A nanobody against Klebsiella aerogenes TolA

The target was TolA, a cell envelope integrity protein from Klebsiella aerogenes, in a sequence that may cover just one domain: MLLLFASLPSSKPSSRATYARQIMTAIRAKMPDSVEYPGQTCRIRLSLQRDGTVNSATVEKGDEELCNTVVAAFMQADIPAAPDDDAYQTFKNTSIDFKA

The site combined a helical surface with a neighbouring strand, offering hydrophobic side chains, several charges and backbone available for hydrogen bonding. The starting nanobody was: QVQLQESGGGLVQAGGSLRLSCAASGGTLSNYDVAWFRQAPGKAREFAAGIDVSANSPDYEDSVKGRFTISRDNAKNTMYLQMNSLKPEDTAVYYCAAAPADYFISPSNDFLYEYWGKGTQVTVSS

Here is the predicted structure of the unmutated complex.
């Protein structure tokens, strides 16, 4: 089935992918200008409210320096409200892998 | 819009090899983060291998490191997954996926991916 869409089906990115980029933009605005953690990784468990308020951002695993920086960025970030329920359900409780 | 089509799946004996292909149209794959995800029966879809376009470096899930190699051929606008030393645990539907580049986040995050193929079955018999 090779169908892409007719005029009605959405050809735009899914709302979760679009919202993910908005979240990352908000996080990046609170990160240092240059990444100083070469080769480091961090997995964060994120919980958001529908309005974008961070309920929690906790380290699941990863390198301490990067993880502390990412957690701090989440606590300061200005994350917009989820655009729809699919985006909210995706990010109300999810893991995110970061890589410097 | 980018369209992705997998091929190369099939039945193979344990210890064997397969090469999966993911041909792209409607966009230039070298501008995207690309990945292979897999879903075994009764399990959640999981990351297998990906390439972060900004770092141009591959990442692998721990269970496939050393056995699987992700690559791409920009001239053919195609991504590959070379799978060696296959195990019955590798049995799954394999999906290729693509997303616009993002330099800070790992390609392992499935919510990044806007474009997905329909999947190709890989079955590894003992």

Numbering ran sequentially along each chain, without an antibody scheme. Every structure here was predicted, and every binding outcome was inferred from those structures rather than measured.

The nanobody initially relied mostly on its CDR3 loop, which paired with the target's strand at D97 and K99 and reached across the helical surface. From CDR2, D52 and D59 formed salt bridges with target K99. Each trial edited the best nanobody so far, which we will call the working design.

The first edit was F to L at position 104, in CDR3. The phenylalanine lay against target M31, V35, V70 and F98, and its backbone bonded to that of K99. Predicted binding was essentially unchanged, so the edit was left behind. Leucine retained M31, F98 and the backbone bond, suggesting that the aromatic ring was dispensable.

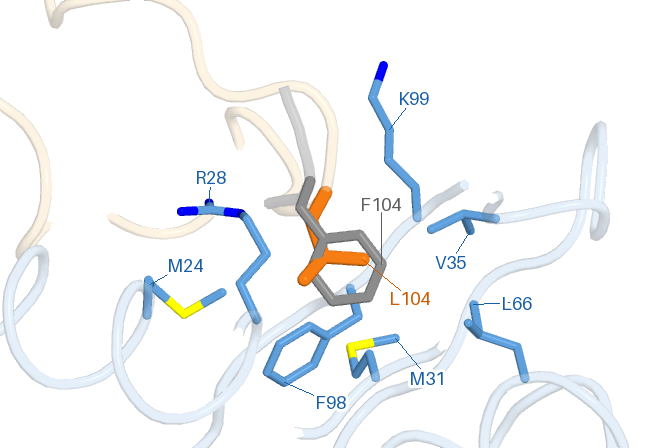
F to L at position 104, with the old side chain gray, the new one orange, and target residues including M31, V35 and F98 blue. Only one of the repeated predictions is pictured each time, with dashes for its possible hydrogen bonds; the discussion ignores those that don't recur across predictions.

Next came Y to S at position 103, where the tyrosine only grazed target K99. The variant came out level in the prediction and was not kept. Serine grazed K99 too, and the binder's F104 lost touch with target V35 at no apparent cost.

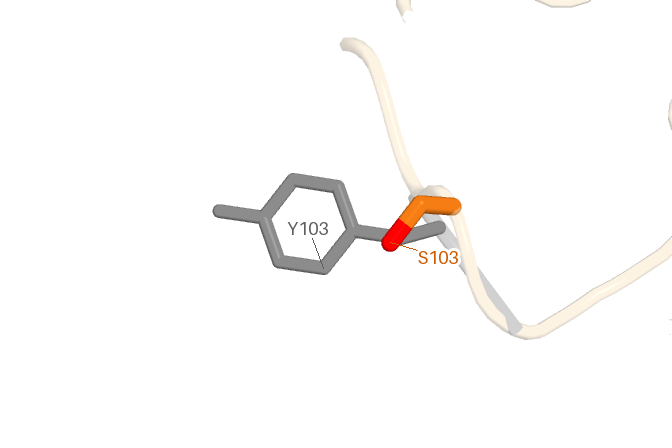
Y to S at position 103, with no target residue near enough to draw.

The third trial made F to Y at position 111, whose ring rested against target R16, A20, F91 and I96. The modelled interface deteriorated, and phenylalanine stayed. Tyrosine held only A20 and F91, perhaps because its hydroxyl was hard to accommodate on this largely hydrophobic patch.

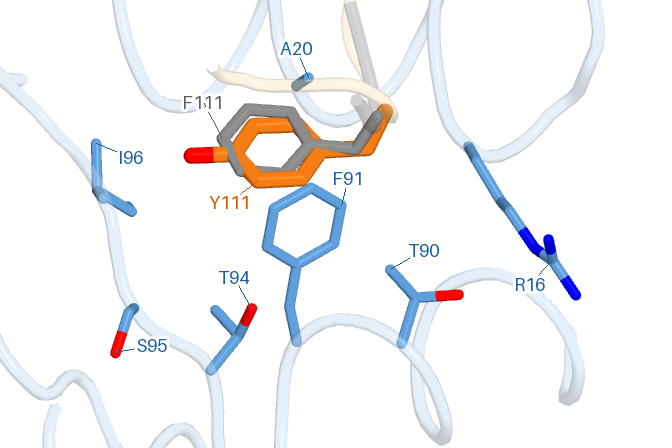
F to Y at position 111, among target R16, A20, F91 and I96.

Two edits followed together, S to D at position 106 and E to W at position 114. The serine touched target D97 and bonded to it backbone to backbone, while the glutamate touched P13 and formed a salt bridge with R21. The pair brought a large predicted loss and was dropped. No reliable pose emerged. Repulsion from D97 and removal of the salt bridge were both plausible causes, which this trial could not separate.

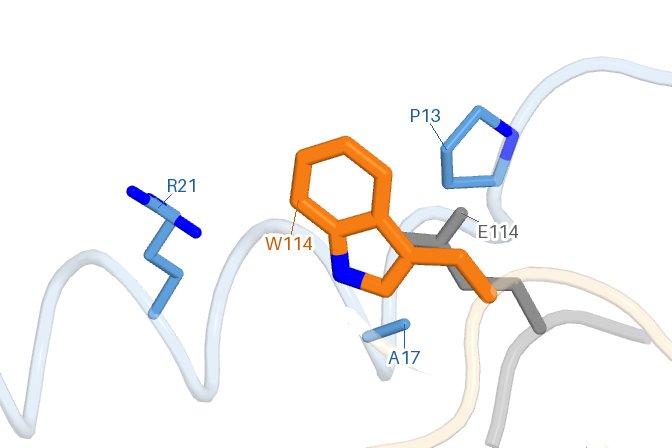
E to W at position 114, beside target P13, A17 and R21.

Another pair combined D to M at position 102 with N to D at position 109. The aspartate had a salt bridge with target R28, and the asparagine touched I96 and D97, bonding to the latter's backbone. This variant was less likely to bind, by the model, and was discarded. Its placement was uncertain, but it may have suffered from losing one charge pair, bringing an acid near D97, or both.

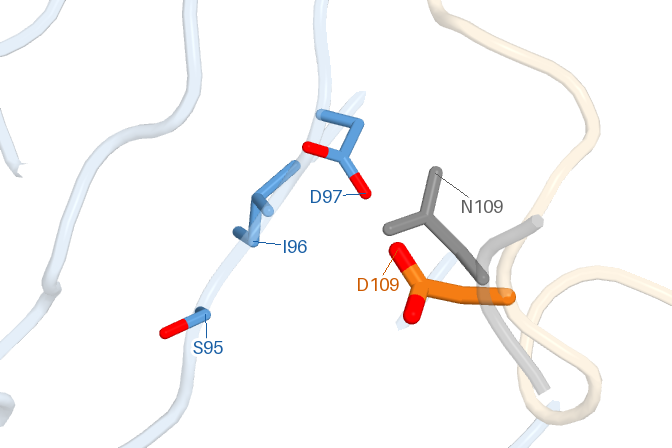
N to D at position 109, beside target S95, I96 and D97.

The sixth trial was E to D at position 114, shortening the side chain that met target P13 and R21. The prediction hardly moved, and glutamate stayed. Aspartate preserved both contacts, although the binder's F104 lost target V35. Charge seemed to matter more here than reach.

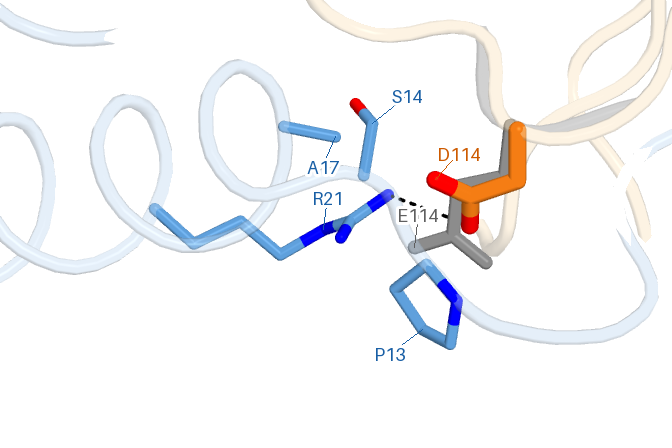
E to D at position 114, near target P13, A17 and R21.

Then S to D at position 106 was tried alone, at the backbone pairing with target D97. It was predicted to impair binding and was set aside. The model could not settle on a pose, consistent with two acids repelling each other. The loss was smaller than in the fourth trial, suggesting that tryptophan at 114 had added harm there.

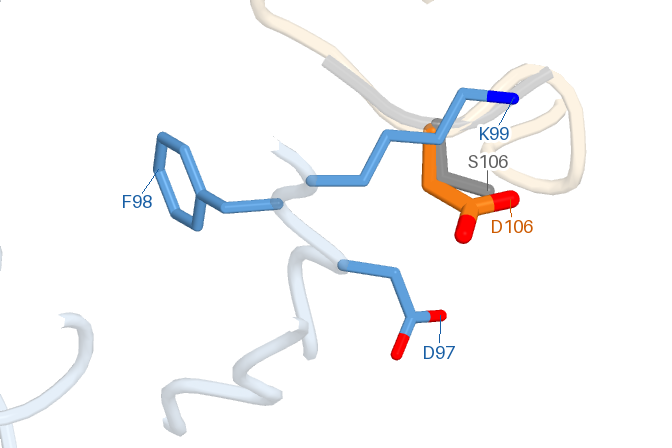
S to D at position 106, alongside target D97, F98 and K99.

In CDR2, S to T at position 57 altered a residue that just brushed target K99. The modelled interface fared about the same, and serine remained. Threonine was equally peripheral, which probably explained the tolerance. The binder's F104 again lost target V35.

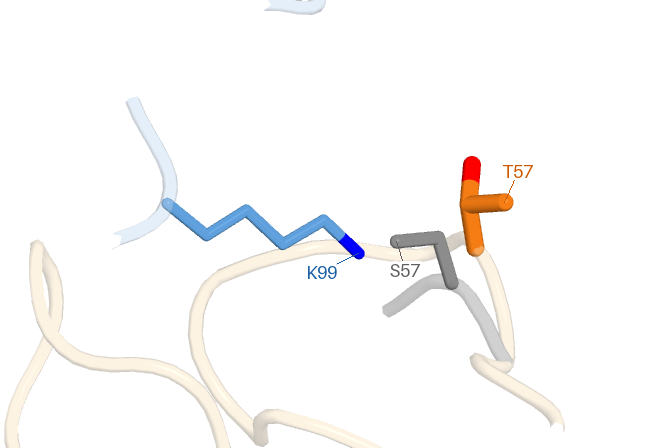
S to T at position 57, near target K99.

Back in CDR3 came I to L at position 105, where isoleucine sat against target M24 and I96. This came out ahead in the prediction and became the working design. Leucine kept M24 and exchanged I96 for F98, so its different branching may have suited the space between helix and strand. Elsewhere, the binder's F104 lost target V35, and framework R45 approached the similarly charged target R16.

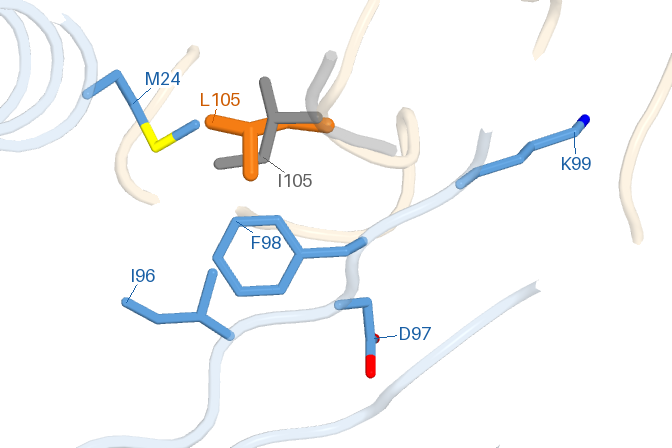
I to L at position 105, among target M24, I96 and F98.

On that background, F to V at position 104 replaced a ring now touching target M31, L66, V70 and F98. The result was a predicted loss, and the edit was dropped. Valine kept the backbone bond to K99 but touched R28 and F98 in a shifted pose. It was probably too short to reach M31 as phenylalanine and leucine had.

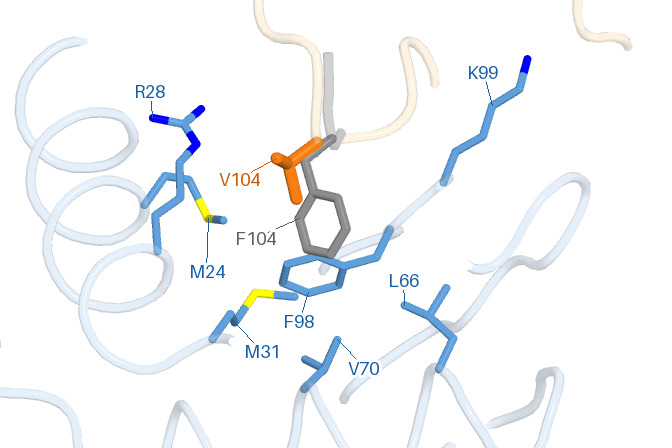
F to V at position 104, with target R28, M31, L66, V70 and F98.

The next trial joined L to M at position 105 with S to D at position 106. The leucine contacted target M24 and F98, and the serine paired with D97. The variant was much less likely to bind, by the model, and was not kept. With no dependable pose, aspartate was the natural suspect given its earlier result, though methionine may have contributed.

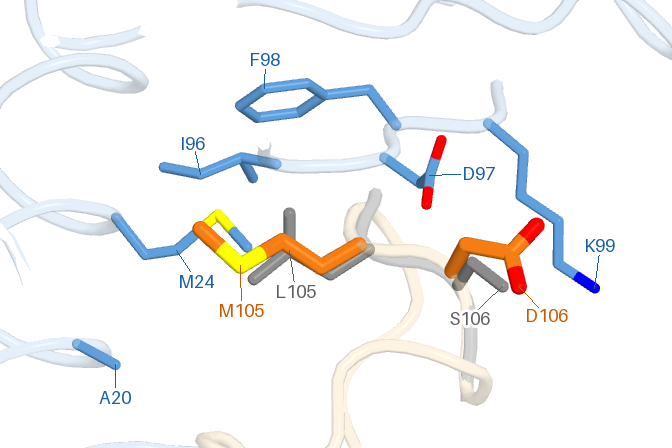
L to M at position 105 and S to D at position 106, near target M24, D97 and F98.

Then came A to P at position 101 with F to L at position 104. The alanine had no consistent target contact, while the phenylalanine lay against target M31, L66, V70 and F98. The modelled interface improved, and both edits entered the working design. Leucine touched M24 and M31 and kept the backbone bond to K99. Proline made no steady contact but might have stiffened the loop. Leucine alone had been neutral, but that was before position 105 changed, so neither edit could take sole credit.

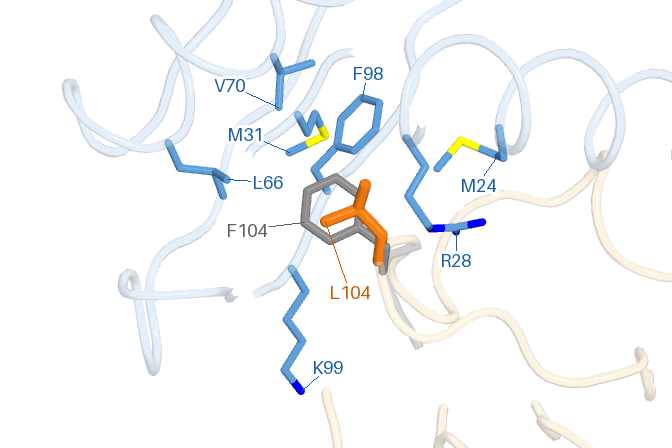
F to L at position 104, among target M24, M31, F98 and K99.

In CDR1, N to R at position 31 changed a residue with no lasting hold on the target. Predicted binding stayed level, and the edit was passed over. Arginine found no stable partner either.

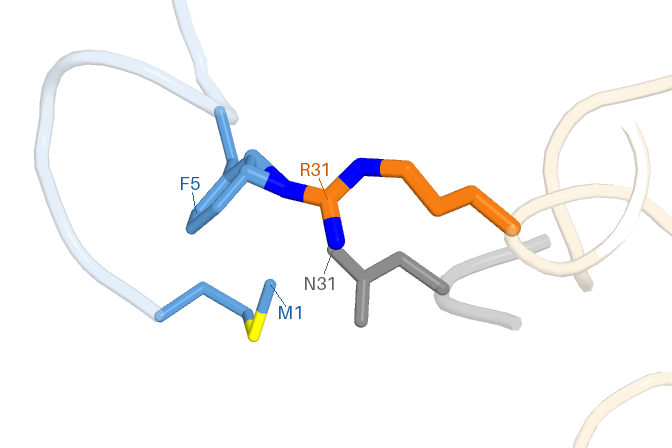
N to R at position 31, with target M1 and F5.

Next, N to D at position 109 was tried by itself. The asparagine touched target D97 and bonded to its backbone. The variant came out far behind in the prediction and was rejected. Both contacts survived, but a negative charge now sat beside D97, making repulsion the likely cause.

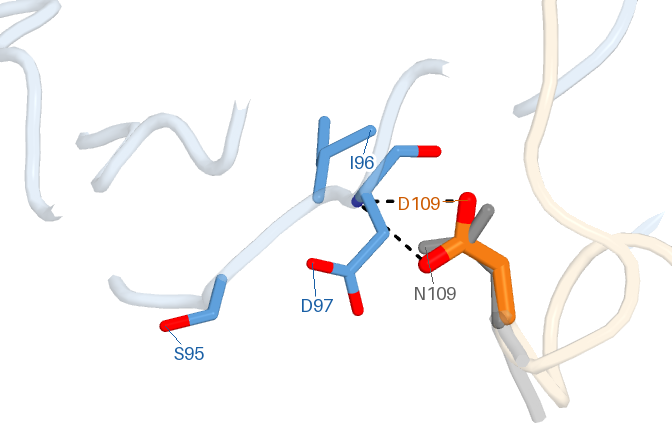
N to D at position 109, against target S95, I96 and D97.

The edit L to F at position 112 enlarged a CDR3 residue that only skimmed target A17. It was predicted to improve binding and was carried forward. Phenylalanine still only skimmed A17, while the binder's D102 gained contact with target M24. The benefit may have been indirect, since the ring's own contacts did not explain it.

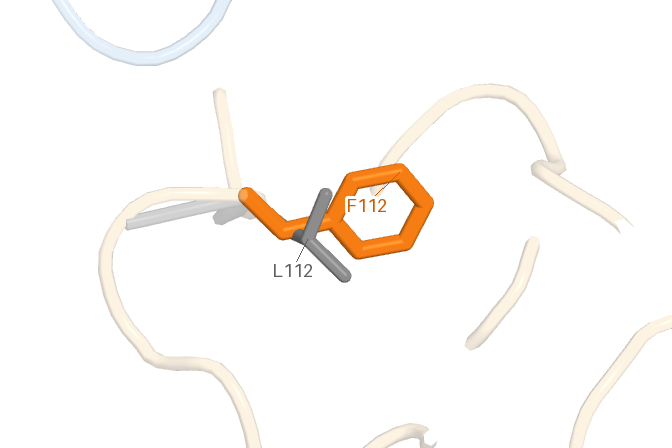
L to F at position 112, with no target residue close enough to show.

Then I replaced Y in the edit Y to I at position 103, where tyrosine lightly touched target K99. The modelled interface deteriorated, so tyrosine stayed. Isoleucine gained a backbone hydrogen bond with K99, but the binder's D102 lost target M24, and its E114 moved from target A17 to P13. Since serine had been tolerated earlier, isoleucine's branching near the backbone may have disturbed the loop.

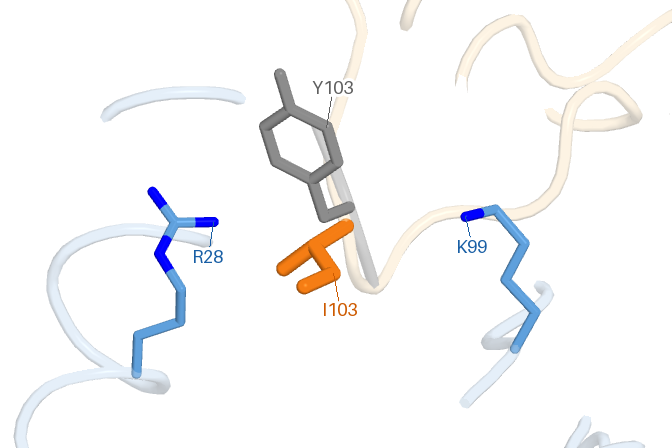
Y to I at position 103, near target R28 and K99.

In CDR2, A to R at position 55 replaced a residue without a regular target contact. There was no clear predicted gain or loss, and alanine remained. Arginine lay against target K99 and bonded to its backbone, but their like charges may have cancelled the benefit.

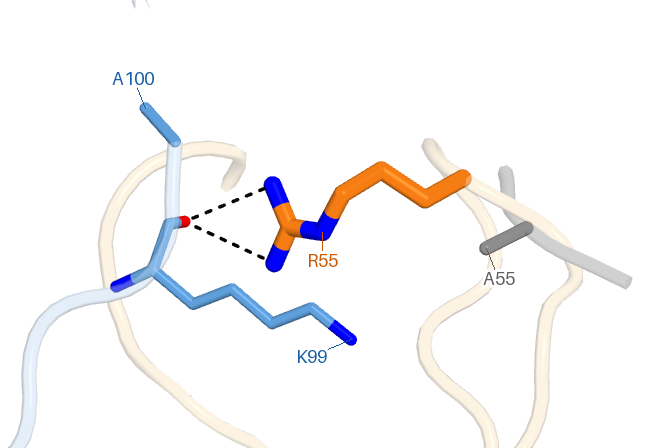
A to R at position 55, beside target K99 and A100.

The best design overall therefore carried P101, L104, L105 and F112, and came out far ahead of the start in the prediction, with a confidently modelled interface. Its sequence was: QVQLQESGGGLVQAGGSLRLSCAASGGTLSNYDVAWFRQAPGKAREFAAGIDVSANSPDYEDSVKGRFTISRDNAKNTMYLQMNSLKPEDTAVYYCAAAPPDYLLSPSNDFFYEYWGKGTQVTVSS

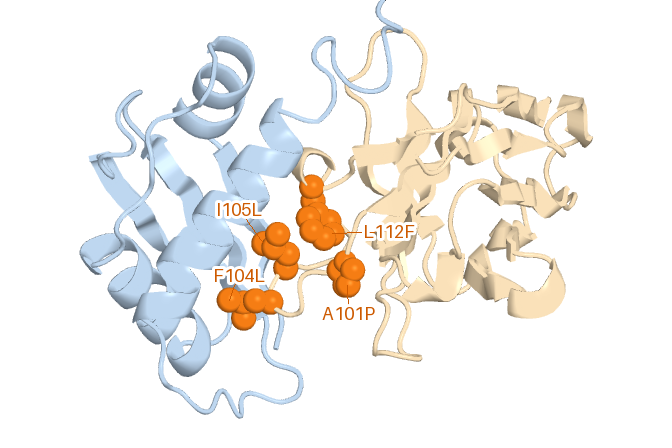
The final complex, with TolA pale blue, the nanobody pale orange, and side chains that differ from the start as orange spheres.

For this target, the predictions favored a CDR3 whose backbone at 104 and 106 paired with target K99 and D97, supported by hydrophobic side chains. Position 104 suited leucine or phenylalanine, long enough to reach target M31. Position 105 favored leucine against target M24 and F98, and 111 favored phenylalanine against A20, F91 and I96. Away from the main contacts, the model preferred phenylalanine at 112, and proline at 101 in combination with L104.

Acids at binder positions 52, 59, 102 and 114 faced the target's K99, R28 and R21, although only 114 was varied alone, and either acid served there. Around target D97, the best design kept the neutral, polar S106, S108 and N109. The predictions argued against valine at 104, tyrosine at 111, isoleucine at 103 and probably tryptophan at 114, and most consistently against aspartate at 106 or 109, beside the target's own negative charge.